# Minibinder replacements against a FimD/PapC C-terminal domain

The target was a FimD/PapC C-terminal domain-containing protein from Enterobacteriaceae.

Target sequence: MAPYAGAIVKVKYNTQTGVPVLISARWKGEPVPFGADVSSEKGNYIAIVGQAGQIFVRLEPGTHILKLKAGNQGECKMKVIVSEEDSAINMKKEALECY

Starting binder: SPFDSIDLSPQTRLKLEHLRDAMEYVVENIEHFSREKRKELYDLFQSTLKAIIRDLSPEKKREIREILDSLFRAIEESINQ

The predicted pose of the binder on its target:
Amino acid sequence: MAPYAGAIVKVKYNTQTGVPVLISARWKGEPVPFGADVSSEKGNYIAIVGQAGQIFVRLEPGTHILKLKAGNQGECKMKVIVSEEDSAINMKKEALECY
Amino acid sequence: SPFDSIDLSPQTRLKLEHLRDAMEYVVENIEHFSREKRKELYDLFQSTLKAIIRDLSPEKKREIREILDSLFRAIEESINQ
């Protein structure tokens, strides 16, 4: 009980909300490397890249700049646009370029 | 958190917690995902788990998979129905 500081779990408030988006991300003509970290523009962890450059995130309507870090291969940015008309129920599928 | 019983770095623990939360969301909303989207998500969650735990001992990998087993099964069963 003592090791938890459990009454203060502020860093666990990274629960995502909004439209579910399945992203297939490419970089320099290839899928973004398996295991790359995905974070918000401010650096908060969001997801990890799976096989074939795939990422699952939930995003509120708006324009999002995500940062993808592939270790020694470098990093790139990815712009994701979620419109007000996108359904929070239906998963949005996007093929996006990381730059 | 069920991962608190396993000796993990804070970063690895955060990634596993986030994966579990994503899987719980999908299970809780499974009727809103087509069969094909369920398959894509299942495969993605399996591959992301592999990425998160790739450098862990076989013992820790097994313990983590047991913790997530019911969620993976729930998604898998929804694909086969």
């Amino acid at each position: 009980m003592a090791p938890y500081a459990g009454a203060i779990v502020k860093v666990k408030y990274n629960t995502q909300t909004g439209v579910p988006v399945l992203i297939s991300a490419r970089w320099k003509g290839e899928p973004v490397p398996f295991g790359a970290d995905v974070s918000s523009e401010k650096g908060n962890y969001i997801a990890i890249v799976g096989q074939a450059g795939q990422i699952f995130v939930r995003l509120e309507p708006g324009t999002h700049i995500l940062k993808l870090k592939a270790g020694n291969q470098g990093e790139c940015k990815m712009k994701v646009i979620v419109s007000e008309e996108d359904s929070a129920i239906n998963m949005k599928k996007e093929a996006l370029e990381c730059y | 958190s069920p991962f608190d019983s396993i000796d993990l770095s804070p970063q690895t623990r955060l990634k596993l917690e986030h994966l579990r939360d994503a899987m719980e969301y999908v299970v809780e909303n499974i009727e809103h995902f087509s069969r094909e989207k369920r398959k894509e998500l299942y495969d993605l969650f399996q591959s992301t788990l592999k990425a998160i735990i790739r450098d862990l001992s076989p013992e820790k990998k097994r313990e983590i998979r047991e913790i997530l087993d019911s969620l993976f099964r729930a998604i898998e069963e929804s694909i086969n129905q």

All complexes and binding outcomes here were computed, not measured.

## Round 1: H18W

Summary for H18W: a large predicted setback. In the binder's first helix, H18 had rested against target Y45 and I46 and hydrogen-bonded to target Q16 and the I46 backbone. The variant could not be placed reliably on the target. Tryptophan may have been too bulky for this partly polar site, and the starting design remained the running best.

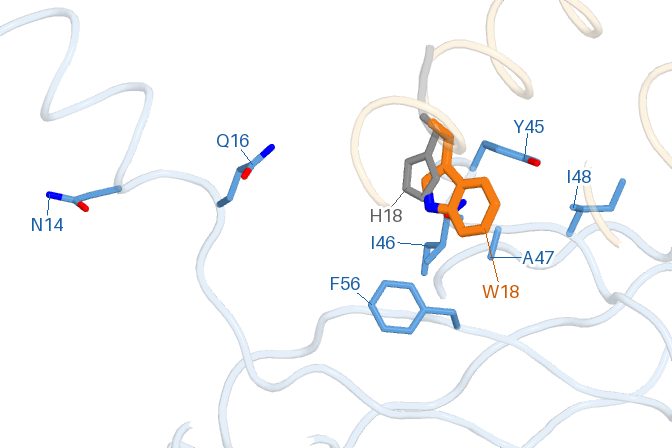
H18W near target Q16, Y45 and I46, with the old side chain gray, the new one orange and target residues blue. In every panel, a dashed line is a polar contact in that particular model; some don't hold up in repeat predictions, and the text doesn't count them.

## Round 2: K15E, K37V, L44D

If I had to sum up the prediction for K15E, K37V and L44D, it would be much worse. Binder K15 had formed a salt bridge with target D37, binder K37 had contacted target M91, and binder L44 had lain against target Q54, I55 and F56. No trustworthy complex emerged, and the set was dropped. Charge repulsion at position 15 or a buried charge at 44 could have contributed, but neither was tested alone.

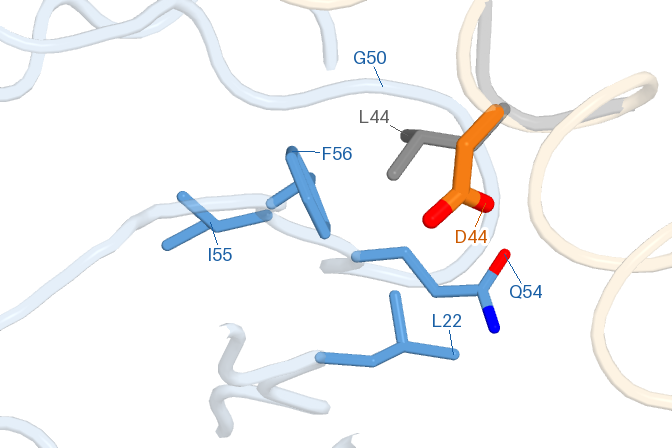
L44D near target Q54, I55 and F56, with the variant overlaid on the earlier design's pose.

## Round 3: L14F

Predicted binding to the target after L14F: sharply reduced. Both leucine and phenylalanine at this first-helix position touched target Y45, so the contacts did not explain the drop. L14 stayed.

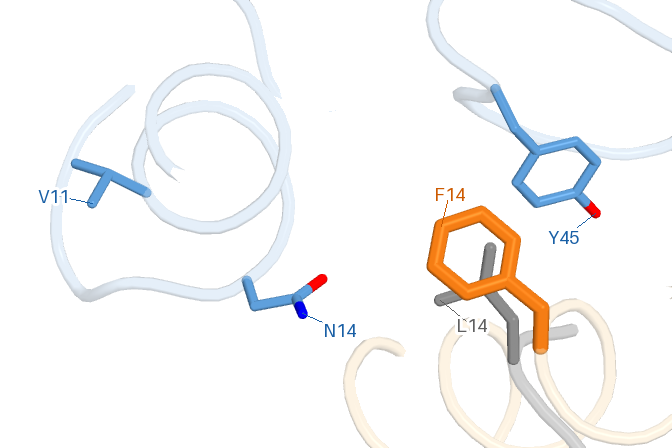
L14F beside target V11, N14 and Y45.

## Round 4: T48M

Once T48M was introduced, the design was predicted to bind more tightly. In the binder's second helix, threonine had touched only target I48. Methionine also reached target I55 and F56, while binder L44 lost contact with I55. The longer, flexible side chain probably covered this hydrophobic strand surface better, and the variant became the running best.

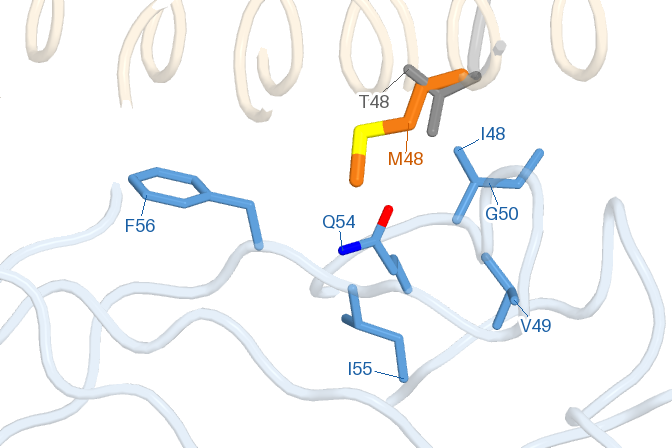
T48M among target I48, I55 and F56.

## Round 5: K50R

Summary for K50R: a neutral change in the prediction. This second-helix lysine had leaned on target F34, whereas arginine only grazed F34 and target Q51. Exchanging one long, positive side chain for another offered no evident advantage, so K50 stayed.

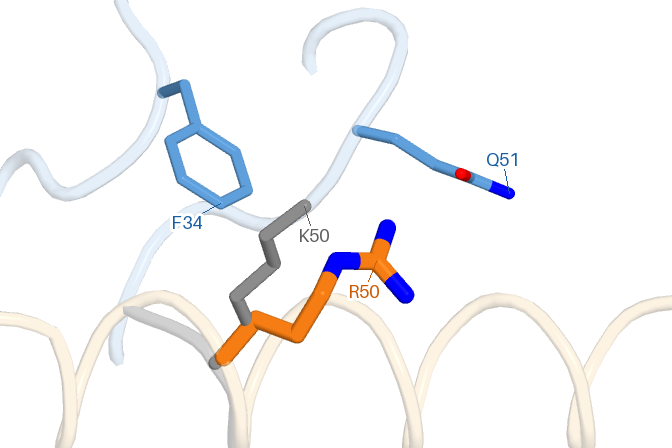
K50R beside target F34 and Q51.

## Round 6: D43N

In a word, the predicted effect of D43N was neutral. The second-helix aspartate had no persistent target partner, and asparagine merely brushed target Q51. The charge seemed to matter little here, and the replacement was not kept.

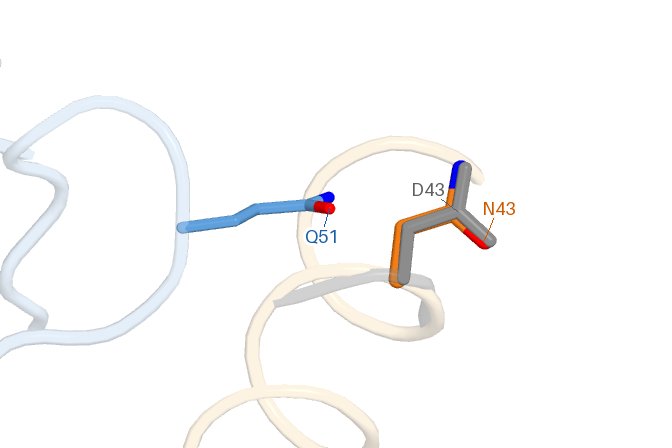
D43N near target Q51.

## Round 7: L14V, K15S, Y25W

Predicted binding after L14V, K15S and Y25W, all in the first helix: reduced. Binder V14 still touched target Y45, while binder S15 gave up the salt bridge to target D37 and hydrogen-bonded to Y45. Binder W25 kept tyrosine's contacts with target P20 and R58 and added F56 and I89, but lost the hydrogen bond to the target A88 backbone.

Elsewhere, binder Q11 picked up target D37 and Y45, but binder H18 lost its hold on target Y45 and I46, and binder E40 left target L22. These losses may have outweighed the gains, though no single replacement could be blamed. None was kept.

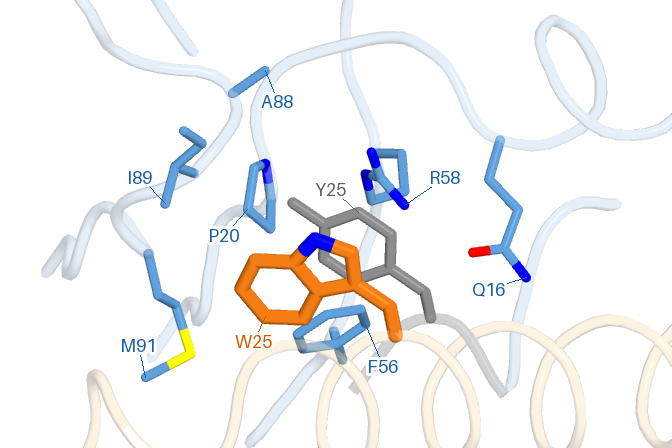
Y25W among target P20, F56, R58, A88 and I89.

## Round 8: H18Q, M48N, K50E

With H18Q, M48N and K50E introduced, the binder was predicted to be neither tighter nor weaker. Binder Q18 stayed against target Y45 but lacked histidine's hydrogen bonds to the target N14 and I46 backbones. Binder N48 retained target I48 without reaching I55 or F56, and binder E50 let go of target F34. Binder V26 regained contact with target F56.

The contacts did not account for such a mild result, which suggested that neither H18 nor M48 was indispensable. The running best stood.

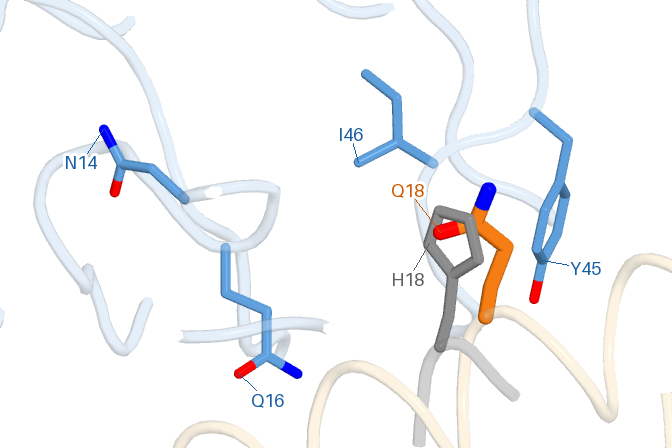
H18Q near target N14, Y45 and I46.

## Round 9: Y25Q, E40H, S47W

Summary for Y25Q, E40H and S47W: a major predicted setback. Binder Y25 had contacted target P20, R58 and A88. In the second helix, E40 had touched target L22, hydrogen-bonded to Q54 and paired with K93, while binder S47 had hydrogen-bonded to the target Q51 backbone. The variant's placement was too uncertain to interpret. A lost salt bridge and crowding by tryptophan were plausible but unseparated causes, and the set was discarded.

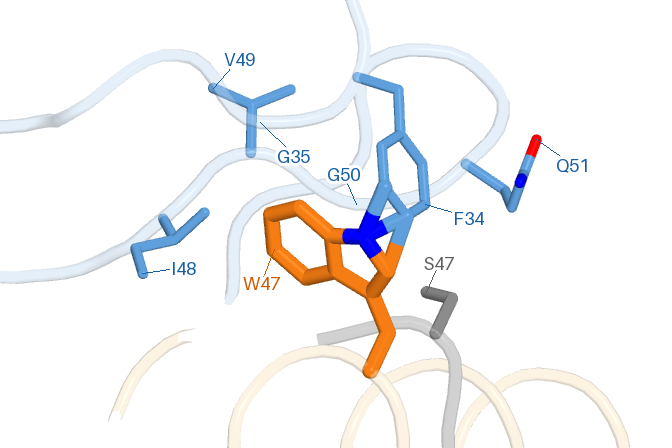
S47W near target F34, G50 and Q51.

## Round 10: D21P

My one-word verdict on the prediction for D21P was neutral. Aspartate had only skimmed target N14 and T15, whereas proline sat against target Q16. Binder H18 shifted its hydrogen bond from the target I46 backbone to that of Y45, and binder V26 met target F56. Proline often disrupts helices, yet this one in the first helix carried no apparent net cost. It was not retained.

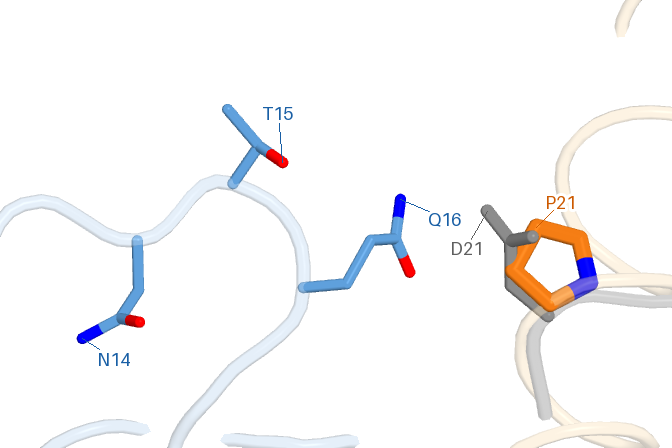
D21P beside target N14, T15 and Q16.

## Round 11: Y25Q

Modelled binding after Y25Q alone: reduced. Glutamine hydrogen-bonded to target Q16 and R58 but lost tyrosine's contacts with target P20 and the A88 backbone. Exposed hydrogen bonds compete with water and may have been poor compensation for the ring. Y25 stayed.

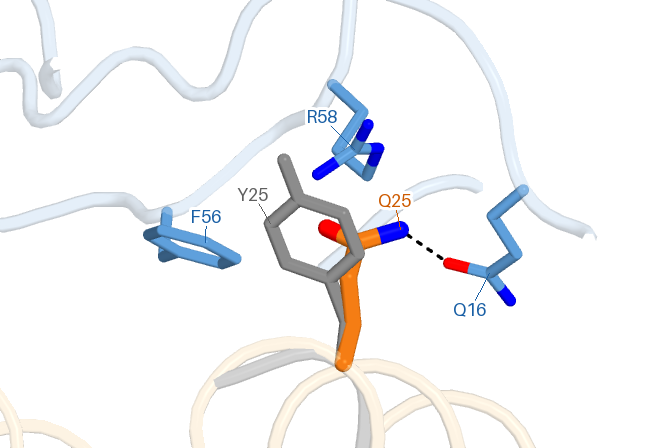
Y25Q near target Q16, F56 and R58, with the old binder overlaid on the new pose.

## Round 12: Y25R

Once Y25R was in place, predicted binding was neither tighter nor weaker. Arginine made only glancing contact with target R58, and binder V26 settled against target F56. Since arginine also gave up P20 and A88, those losses alone could not explain glutamine's result. An aromatic ring was apparently optional, though Y25 remained in the running best.

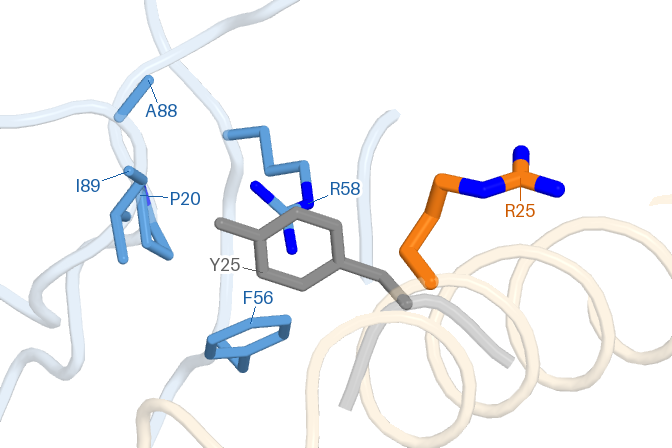
Y25R near target P20, F56 and R58.

## Round 13: R54N

Summary for R54N: a predicted neutral change. This second-helix arginine had rested on target F34, whereas asparagine found no lasting partner. Binder H18 gained a hydrogen bond to target Q16. As at binder position 50, the F34 contact seemed dispensable, and the replacement was set aside.

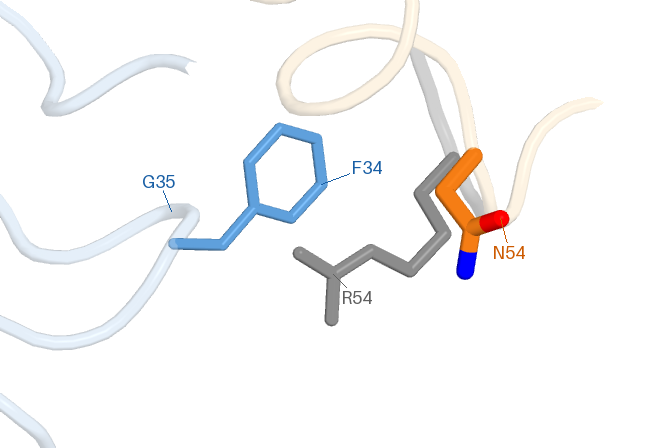
R54N near target F34 and G35.

## Round 14: E24Q, F33Y, K37E

If I had to sum up the prediction for E24Q, F33Y and K37E in a word, it would be better. Binder position 24 had no stable target contact before or after. In the loop between the binder's helices, Y33 preserved phenylalanine's contact with target M91 and added packing and a hydrogen bond to the backbone of target N90. Binder E37 touched M91 as lysine had, and binder V26 regained target F56.

The tyrosine hydroxyl offered a plausible explanation, as did removing a positive charge near target K93, but no replacement was isolated. All three entered the running best.

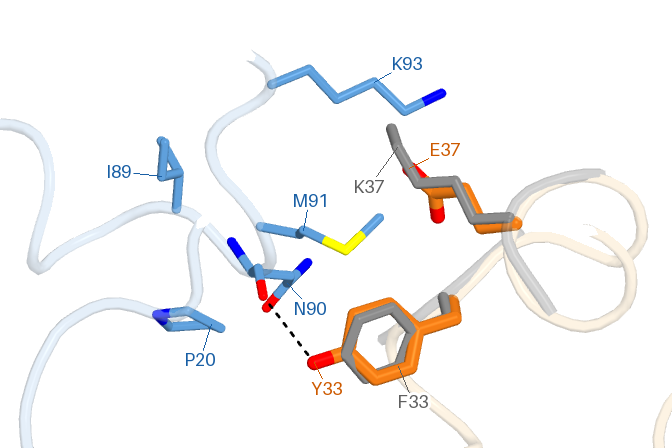
F33Y and K37E near target N90, M91 and K93.

## Round 15: E17D

Predicted binding after E17D: essentially unchanged. This first-helix glutamate had scarcely reached target N14, and the shorter aspartate made no consistent contact. There was apparently little to lose, and E17 stayed.

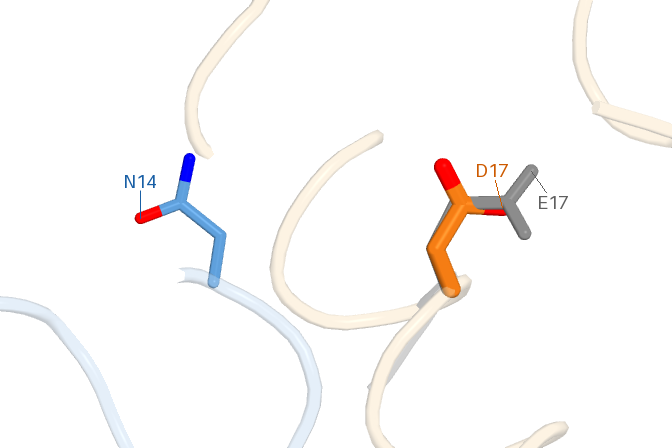
E17D near target N14.

## Round 16: E37D, L41F, S47N

Once E37D, L41F and S47N were introduced into the second helix, the binder was predicted to be weaker. Binder D37 kept target M91 and gained a salt bridge to K93, while binder F41 retained leucine's partners, target F56 and M91. Binder N47 still touched target Q51 but lost serine's hydrogen bond to its backbone and the contact with target G50.

Binder Y33, L44 and M48 also lost target M91, G50 and I55, respectively. The larger side chains may have disturbed the close fit by more than a salt bridge could repay. The set was dropped.

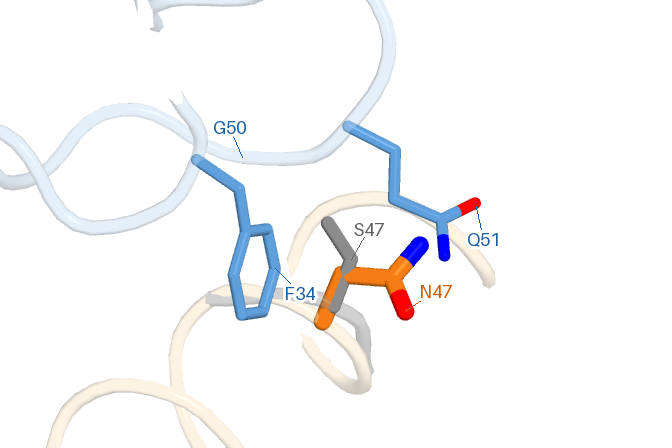
S47N beside target F34, G50 and Q51.

## The overall best design

The round 14 design, carrying E24Q, F33Y, K37E and T48M, was predicted to bind far better than the start, with a confidently modelled interface.

Final binder: SPFDSIDLSPQTRLKLEHLRDAMQYVVENIEHYSREERKELYDLFQSMLKAIIRDLSPEKKREIREILDSLFRAIEESINQ

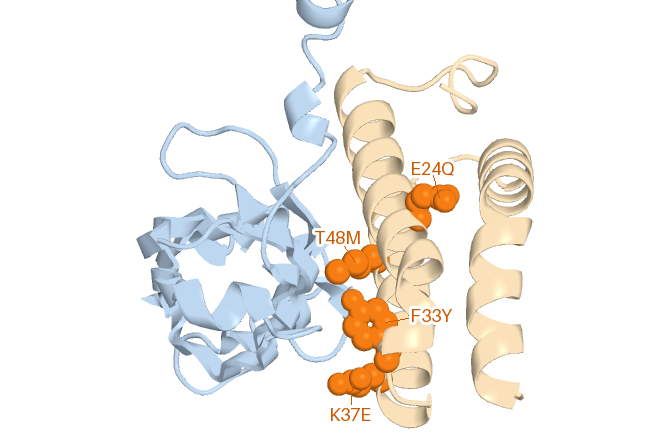
The final complex, with the target pale blue, the binder pale orange and side chains differing from the start as orange spheres.

## What the predictions favored

The predictions favored hydrophobic coverage of target I48, I55 and F56. Binder A22, V26, L41, F45 and M48 surrounded F56, while M48, A51 and I52 covered I48. Methionine at 48 was the only replacement to give a predicted gain on its own.

Around this core, the favored design placed binder L14 on target Y45 and binder H18 against target N14, Y45 and I46. It paired positive binder K15 with target D37 and negative binder E40 with target K93. Small, polar binder S47 met the target Q51 backbone, and binder Y33 and E37 lay against target M91, with the tyrosine also hydrogen-bonding to N90. Binder position 25 suited tyrosine or arginine, while the single replacements at 17, 21, 43, 50 and 54 mattered little.

The predictions argued most directly against phenylalanine at binder position 14, tryptophan at 18 and glutamine at 25. Removing the charges of binder K15 or E40, placing an acid at 44, or enlarging 41 or 47 also looked unfavorable, though only in combined replacements.